Scientist: The target is a reactive intermediate/imine deaminase from unclassified Betaproteobacteria, possibly one domain of it: MIPVDPHTGERLHGTLTSEAHVIFGNLKLLLEAAGSSLDRLVQVHALIYDSIEYDVLNRVYRQYVANGPPARTVWSAQIEAGFKVQLDVIAAA

The starting nanobody, numbered sequentially along its chain, is: QVKLQESGGGLVQPGGSLRLSCASSVPISSFFLMGWYRQAPGKQRELVAGIFSGGTPDYADSVKGRFTISRDDAKNTVFLQMNSLTTEDTAVYYCNAYEYSSSYPAFYWGQGTQVTVSS

Backbone model:
């Protein structure tokens, strides 16, 4: 998942911090519509554009995934359209 | 109904300053994150600056040291002080508010205000 406005589909480029907040908000919406929640995450794959931003990712991540955290893998690579973060998740129903 | 109203845009010469305001129809303490995005012709909308409910700012690298975001909860208003403007800052600036609740995340946008930096 990349950071988009869920209402308009507008791509929202920003800092890693702002992009991560947008993604987590969209994940919450998607998971709740599917009868799940952020509390039911079992696996998170995070892609960040630069490994130097790892602590920035963790600061945002902890705000959304505080209790019983899922298995997480973090990769560093260039992301489509020049985004700074991408998250893909698996959640229990 | 949440409404965001921008003001303060205009034409300014390089090196000049502008101050943008975004007035909210509801208390801004209800928003997790407020801020400013901008969009230049042919480009995607990008974050300029954000401010969290706790007062911590977040700036795009291209504006750090030149722009300052602030909030006045009593006036339900967020401000963007823009100094040392260059032609690269020419864009429509949109106020944005992000509400993250246990029920539904919601994004709110203003109509935009034009900032033009030109000789």
């Amino acid at each position: 998942m990349i950071p988009v406005d869920p209402h308009t589909g507008e791509r929202l480029h920003g800092t890693l911090t702002s992009e991560a907040h947008v993604i987590f908000g969209n994940l919450k919406l998607l998971l709740e519509a599917a009868g799940s929640s952020l509390d039911r995450l079992v696996q998170v794959h995070a892609l960040i554009y630069d490994s130097i931003e790892y602590d920035v990712l963790n600061r945002v991540y902890r705000q959304y995934v505080a209790n019983g955290p899922p298995a997480r893998t973090v990769w560093s690579a260039q992301i489509e359209a020049g985004f700074k973060v991408q998250l893909d998740v698996i959640a229990a129903a | 109904q949440v409404k965001l109203q921008e003001s303060g845009g205009g034409l300014v010469q390089p090196g000049g300053s502008l101050r943008l305001s975004c007035a909210s129809s509801v208390p801004i303490s209800s928003f997790f994150l407020m801020g400013w995005y901008r969009q230049a012709p042919g480009k995607q909308r990008e974050l300029v600056a954000g401010i969290f409910s706790g007062g911590t700012p977040d700036y795009a690298d291209s504006v750090k040291g030149r722009f300052t975001i602030s909030r006045d909860d009593a006036k339900n208003t967020v401000f963007l002080q823009m100094n040392s403007l260059t032609t690269e800052d020419t864009a429509v600036y949109y106020c944005n508010a992000y509400e993250y609740s246990s029920s539904y995340p919601a994004f709110y946008w203003g109509q935009g205000t034009q900032v033009t930096v030109s000789s």

All structures and binding outcomes here are computed, not measured.

Would you expect Y100H in the binder's CDR3 to destabilise the complex?

Colleague: No, predicted stability stays about the same. Tyrosine rests against target G25 and K28, while the smaller histidine meets target Y64 instead, perhaps an even trade. The starting design remains the template, the best so far, on which each step builds.

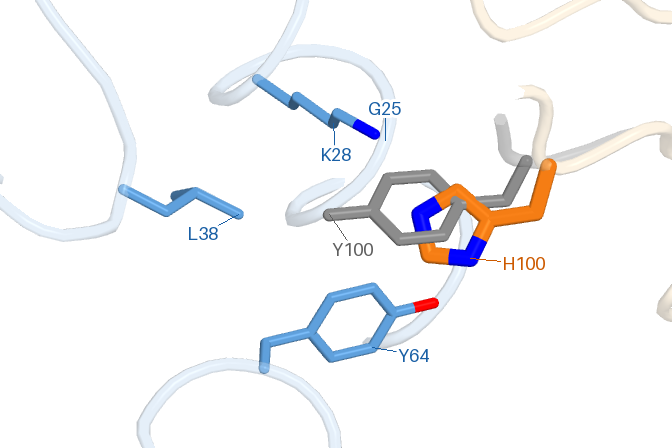
Binder Y100H beside target G25, K28, L38 and Y64, with the old side chain gray, the new one orange and target residues blue. Dashes in these pictures mark polar contacts in a single prediction; some don't hold up in repeat predictions, and the text doesn't count them.

Scientist: Does Y59S with Y98F improve binding, or is it a liability?

Colleague: It's a predicted liability, so the template stays. Binder Y59 in CDR2 only grazes target T15, and Y98 in CDR3 lies against target G25. One loses its ring and the other its hydroxyl, but the variant cannot be placed reliably, and neither mutation can be singled out.

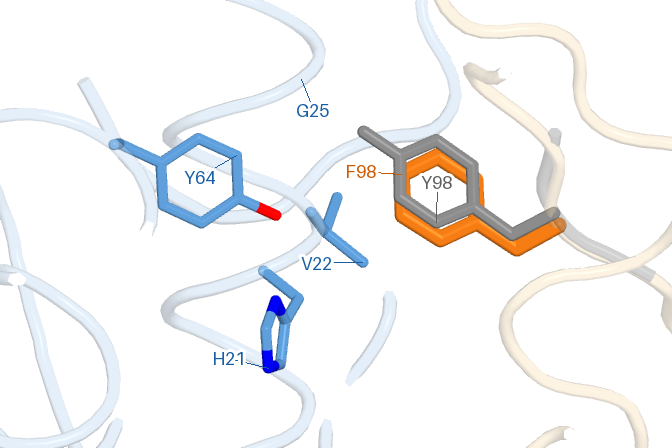
Binder Y98F with target H21, V22, G25 and Y64.

Scientist: Summarise what D58G does to binding.

Colleague: Predicted binding is greatly reduced. Binder D58 in CDR2 hydrogen-bonds to target T15 and sits against both T15 and T17. With glycine, no dependable binding mode emerges. Removing the side chain probably costs that polar anchor and may also loosen the backbone.

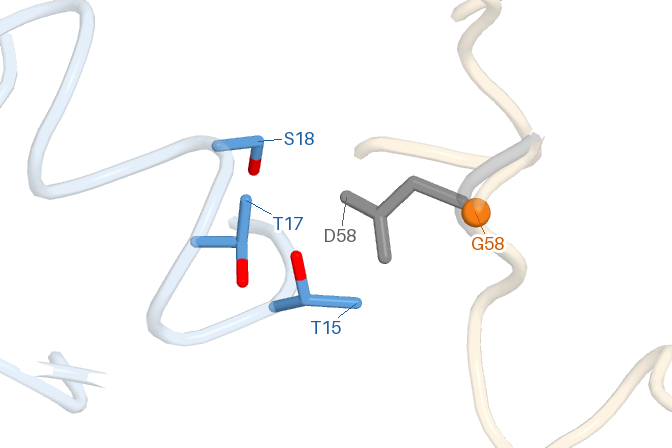
Binder D58G, overlaid on the earlier design's pose, with target T15, T17 and S18.

Scientist: Does the D58N, Y100W, F107L variant show enhanced affinity over the template?

Colleague: No, expected affinity is sharply diminished, and the new contacts are uncertain. The binder loses a charge beside target T15, gains bulk beside target G25 and K28, and gives up the CDR3 ring that nestles among target D5, P6, L12 and V22. Any of these could be responsible.

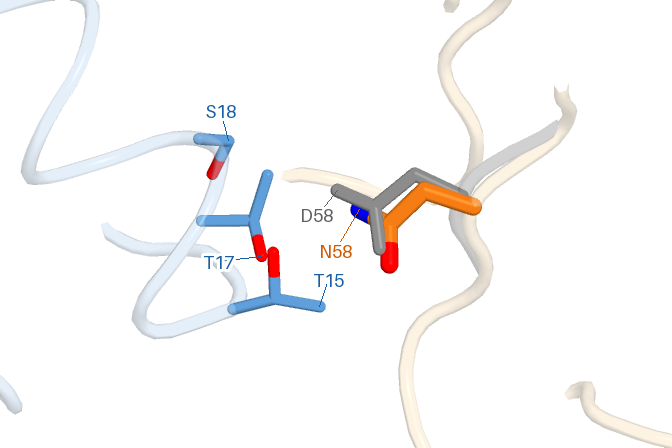
Binder D58N, overlaid on the earlier design's pose, with target T15, T17 and S18.

Scientist: Is binding preserved, improved or reduced following Y98L, Y100L and F107Y?

Colleague: Heavily reduced, in the prediction. Leucines replace two flat rings lying on the target helix at G25, and binder position 107 gains a hydroxyl in largely nonpolar surroundings. Both changes could spoil the fit, but there is no trustworthy pose to confirm it.

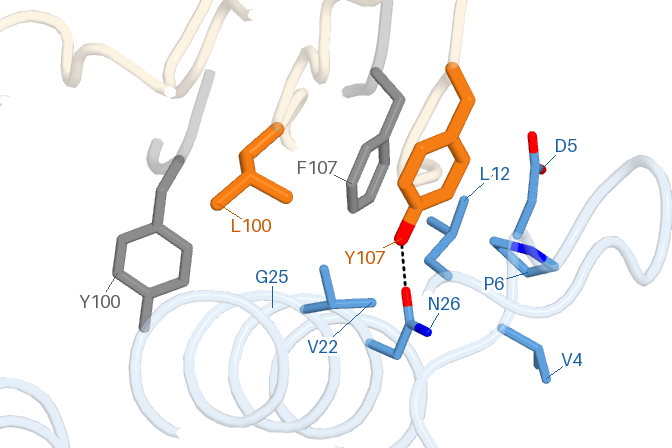
Binder F107Y and Y100L with target V4, D5, P6, L12, V22, G25 and N26.

Scientist: Would you expect D58E with S103V to destabilise the complex?

Colleague: Yes, it is predicted to be much less stable, with no clear docking arrangement. Binder S103 in CDR3 has no lasting contact to lose. Glutamate keeps the charge of binder D58 but may be too long for the hydrogen bond to target T15, although valine's effect on its loop cannot be excluded.

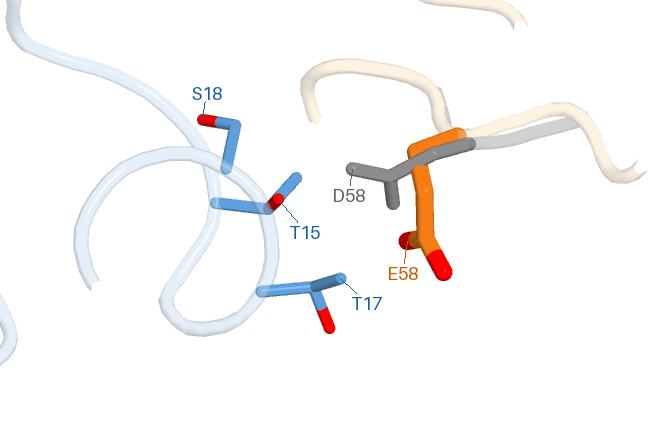
Binder D58E with target T15, T17 and S18.

Scientist: Does F32L improve binding, or is it a liability?

Colleague: It improves predicted binding and enters the template. In CDR1, phenylalanine presses on target H21, whereas leucine only brushes target H21 and Y64. Binder D58 also stops packing against target T17. These lighter contacts don't explain the gain.

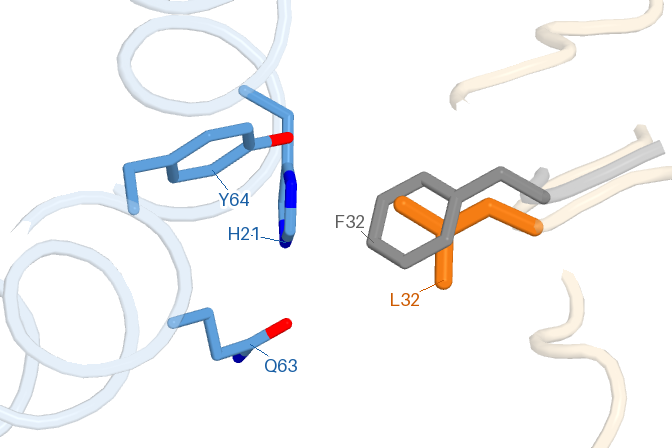
Binder F32L with target H21, Q63 and Y64.

Scientist: Summarise the binding consequence of Y98L, Y100L and S102R together.

Colleague: Much weaker predicted binding. In the new template, binder Y98 leans on target H21 and hydrogen-bonds to its backbone and to target Y64. Binder Y100 meets target K28 and Y64, and binder S102 has a backbone hydrogen bond with that lysine. The variant finds no convincing placement. Leucine cannot supply tyrosine's ring or hydroxyl, which may matter, but arginine could contribute too.

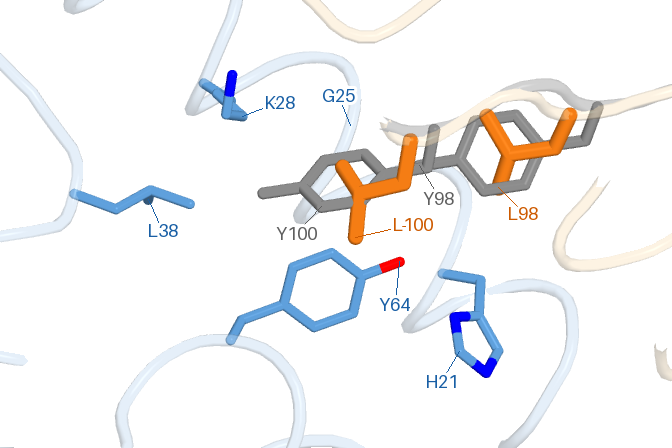
Binder Y100L and Y98L with target H21, G25, K28, L38 and Y64.

Scientist: Does L33F with Y100F show enhanced affinity over the template?

Colleague: Yes, modelled affinity is enhanced, and both mutations carry forward. Binder position 33 in CDR1 makes no consistent contact before or after. Position 100 moves its packing from target K28 and Y64 to G25 and L29, and makes a backbone hydrogen bond with K28. Binder Y98 gains contact with target V22, and binder F107 with target D5 and L12.

In exchange, binder Y98 loses its bond to target H21, binder S102 its bond to target K28, and binder P105 its contact with target G25. CDR3 may be settling into better nonpolar packing, though neither mutation can take sole credit.

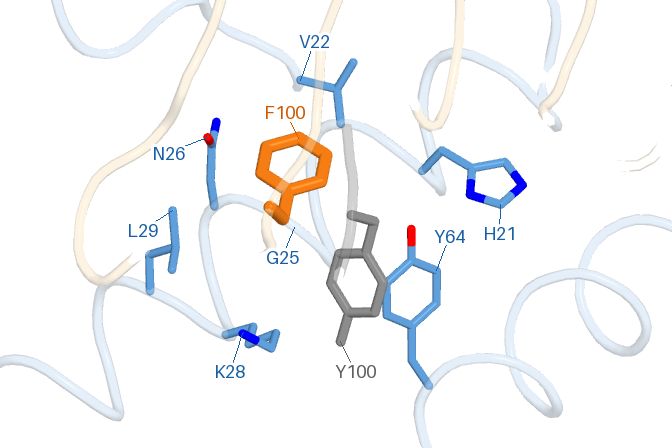
Binder Y100F with target H21, V22, G25, N26, K28, L29 and Y64.

Scientist: Is binding preserved, improved or reduced following P105F?

Colleague: Improved, by prediction, and this becomes the template. The CDR3 proline has no stable contact at this point, while phenylalanine reaches target P6, G25, K28 and L29. Glycine leaves room on a helix surface, which a broad ring plausibly fills.

Binder Q44 and R45 also gain contacts with target R11 and L12, respectively. Binder Y98 regains its bond to target H21 but leaves V22, and binder F100 loses its bond to target K28 and its contact with L29.

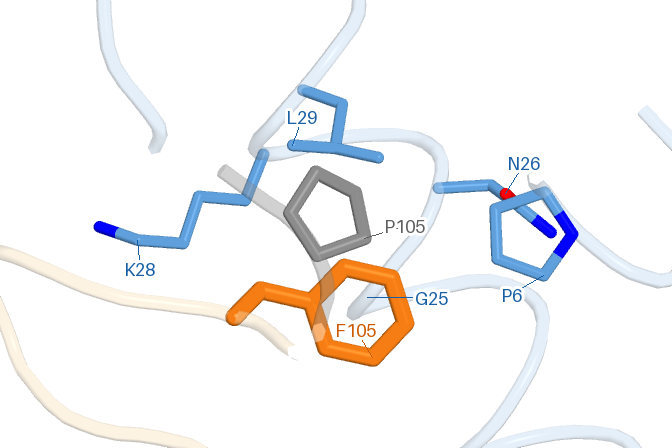
Binder P105F, with the old binder overlaid on the new pose, beside target P6, G25, N26, K28 and L29.

Scientist: Would you expect S102R, F105P and F107W to destabilise the complex?

Colleague: Yes, the predicted loss is large. Binder R102 keeps a backbone hydrogen bond with target K28. The restored proline touches target G25, K28 and L29 but misses P6. Tryptophan keeps target P6 but abandons D5, L12 and V22 for G25 and L29. Binder Y98 and F100 also lose packing, suggesting a poorer fit across the loop.

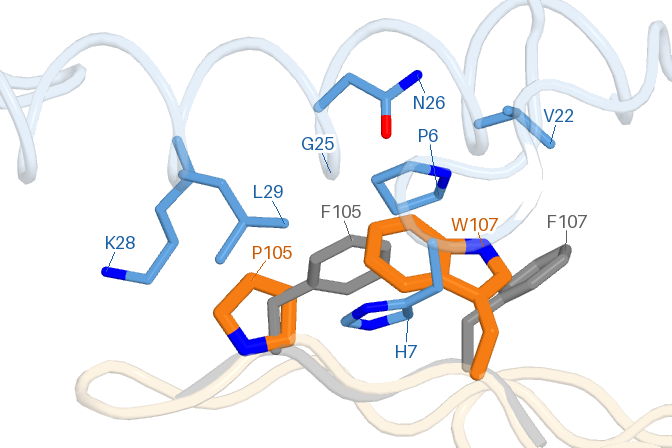
Binder F107W and F105P with target P6, H7, V22, G25, N26, K28 and L29.

Scientist: Is Y98F with F107W an improvement or a liability?

Colleague: A serious liability for computed binding. Without its hydroxyl, binder position 98 still touches target H21 but loses the hydrogen bonds to H21 and Y64, along with packing on G25. Binder W107 holds target P6, L12 and V22 but not D5. This step cannot separate those losses.

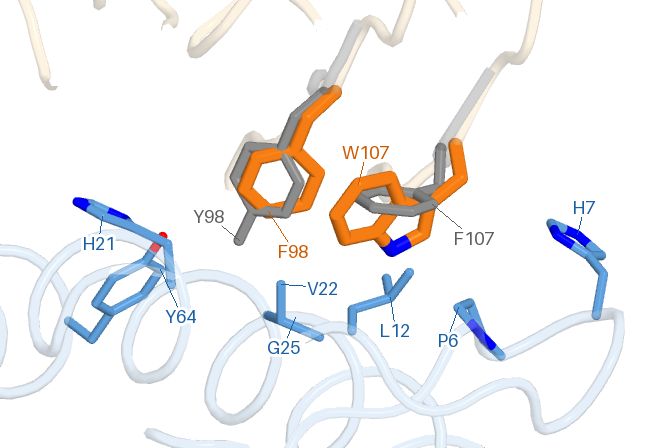
Binder F107W and Y98F with target P6, H7, L12, H21, V22, G25 and Y64.

Scientist: Summarise the effect of S53R.

Colleague: Predicted binding is essentially unaltered, and the template stays. Neither serine nor arginine at this CDR2 position engages the target steadily, which probably explains why the extra length and charge are tolerated.

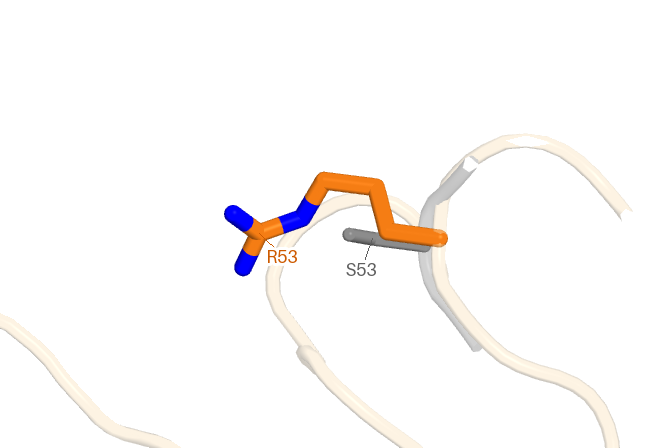
Binder S53R, with no target residue near enough to draw.

Scientist: Does the Y104L, F105L, F107L variant show enhanced affinity?

Colleague: No, predicted affinity falls steeply. Binder position 104 trades a glancing touch on target K28 for packing on L29. However, binder L105 keeps only target G25, and binder L107 only target P6. Binder Y98 loses its hydrogen bonds and its contact with target G25. New contacts from binder L32 to target H21 and binder Y98 to target V22 apparently don't compensate. The leucines seem too small to span the surface the rings cover.

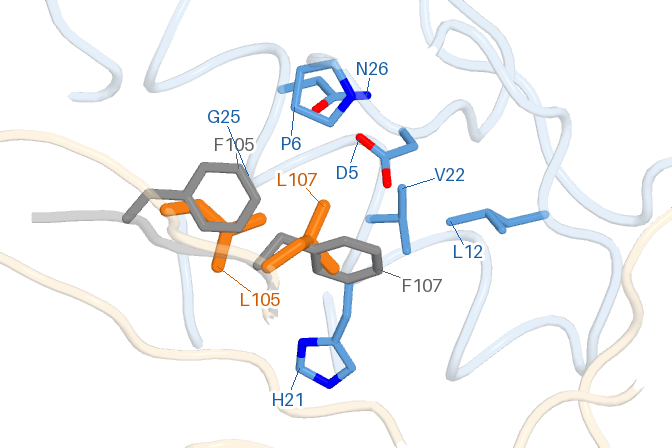
Binder F105L and F107L with target D5, P6, L12, H21, V22, G25 and N26.

Scientist: Is binding preserved, improved or reduced following Y98L and F100L?

Colleague: Reduced, as modelled. Binder L98 no longer holds the target steadily, and L100 keeps target K28 and Y64 but loses G25 and L38. Binder S101 loses its backbone hydrogen bond with target K28, and binder F105 slips off target P6 and K28. The two rings may help support their neighbours.

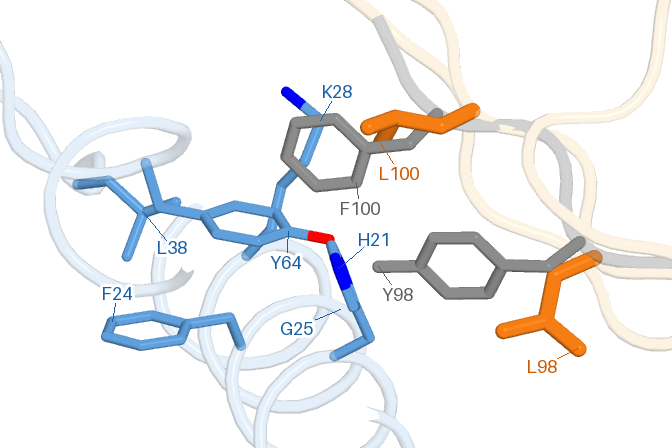
Binder F100L and Y98L with target H21, F24, G25, K28, L38 and Y64.

Scientist: Would you expect S53R, T56I and F107W to destabilise the complex?

Colleague: No, it is predicted to be stabilised, and all three join the template. The two CDR2 positions make no persistent contact before or after. Binder W107 keeps phenylalanine's partners, target D5, P6, L12 and V22, adds H7, and hydrogen-bonds to D5, as its ring NH allows. Binder L47 gains target S18, while binder Y98 loses its hydrogen bonds and its contact with target G25.

Tryptophan's fit here may help, but it also appears in two much poorer variants, where it misses target D5. Its value seems to depend on the accompanying mutations.

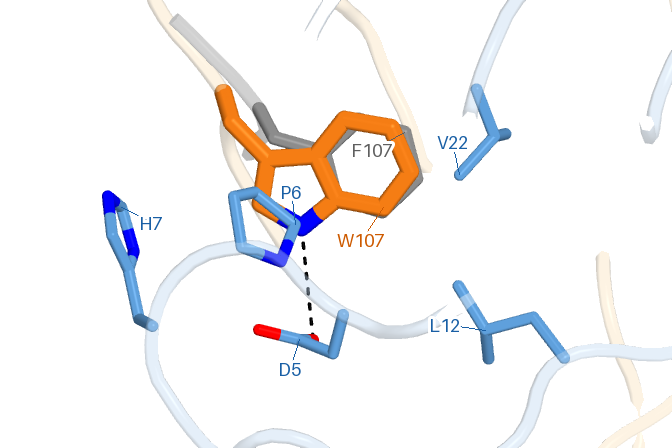
Binder F107W with target D5, P6, H7, L12 and V22.

Scientist: Does Y59T with S103T improve binding, or is it a liability?

Colleague: It's a predicted liability and is not kept. Before and after, binder position 59 merely skims target T15, and binder position 103 target K28, so the contacts leave the decline unexplained.

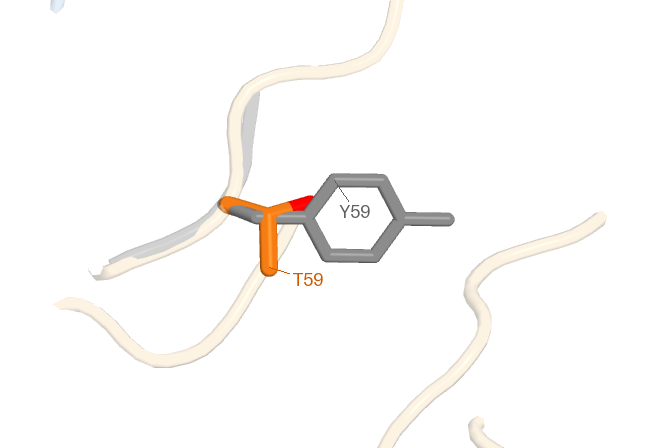
Binder Y59T, with no target residue near enough to draw.

Scientist: Which design is best overall?

Colleague: The one carrying F32L, L33F, S53R, T56I, Y100F, P105F and F107W. It is predicted to bind far better than the start, with a confidently modelled interface: QVKLQESGGGLVQPGGSLRLSCASSVPISSFLFMGWYRQAPGKQRELVAGIFRGGIPDYADSVKGRFTISRDDAKNTVFLQMNSLTTEDTAVYYCNAYEFSSSYFAWYWGQGTQVTVSS

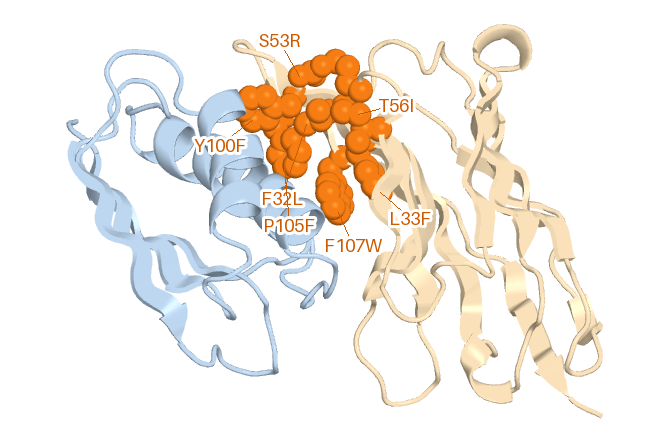
The whole final complex, with the target pale blue, the binder pale orange and side chains that differ from the start as orange spheres.

Scientist: What does this target want from a binder?

Colleague: The predictions favor aromatic CDR3 side chains over the target's helix and neighbouring loop. Binder F100 covers target G25, K28, L38 and Y64, and binder F105 covers target P6, G25 and L29. Binder position 107 suits phenylalanine, or tryptophan when it can also bond to target D5. At binder position 32, leucine is preferred to phenylalanine.

Polar contacts surround that packing. Binder D58 bonds to target T15, and binder S101 and S102 make backbone hydrogen bonds with target K28. In the framework, Q44, R45 and L47 bond to target H13, Q39 to target E10, and W109 to target D5. Binder Y37 rests on target L12, and binder F52 on target T17 and H21, though neither F52 nor the framework is ever varied.

The predictions argue against replacing binder D58 or shrinking the CDR3 rings to leucine. They also favor keeping binder Y59 and Y98. Every variant replacing either fares worse, although neither is changed alone, and the best design does without the hydrogen bonds of Y98.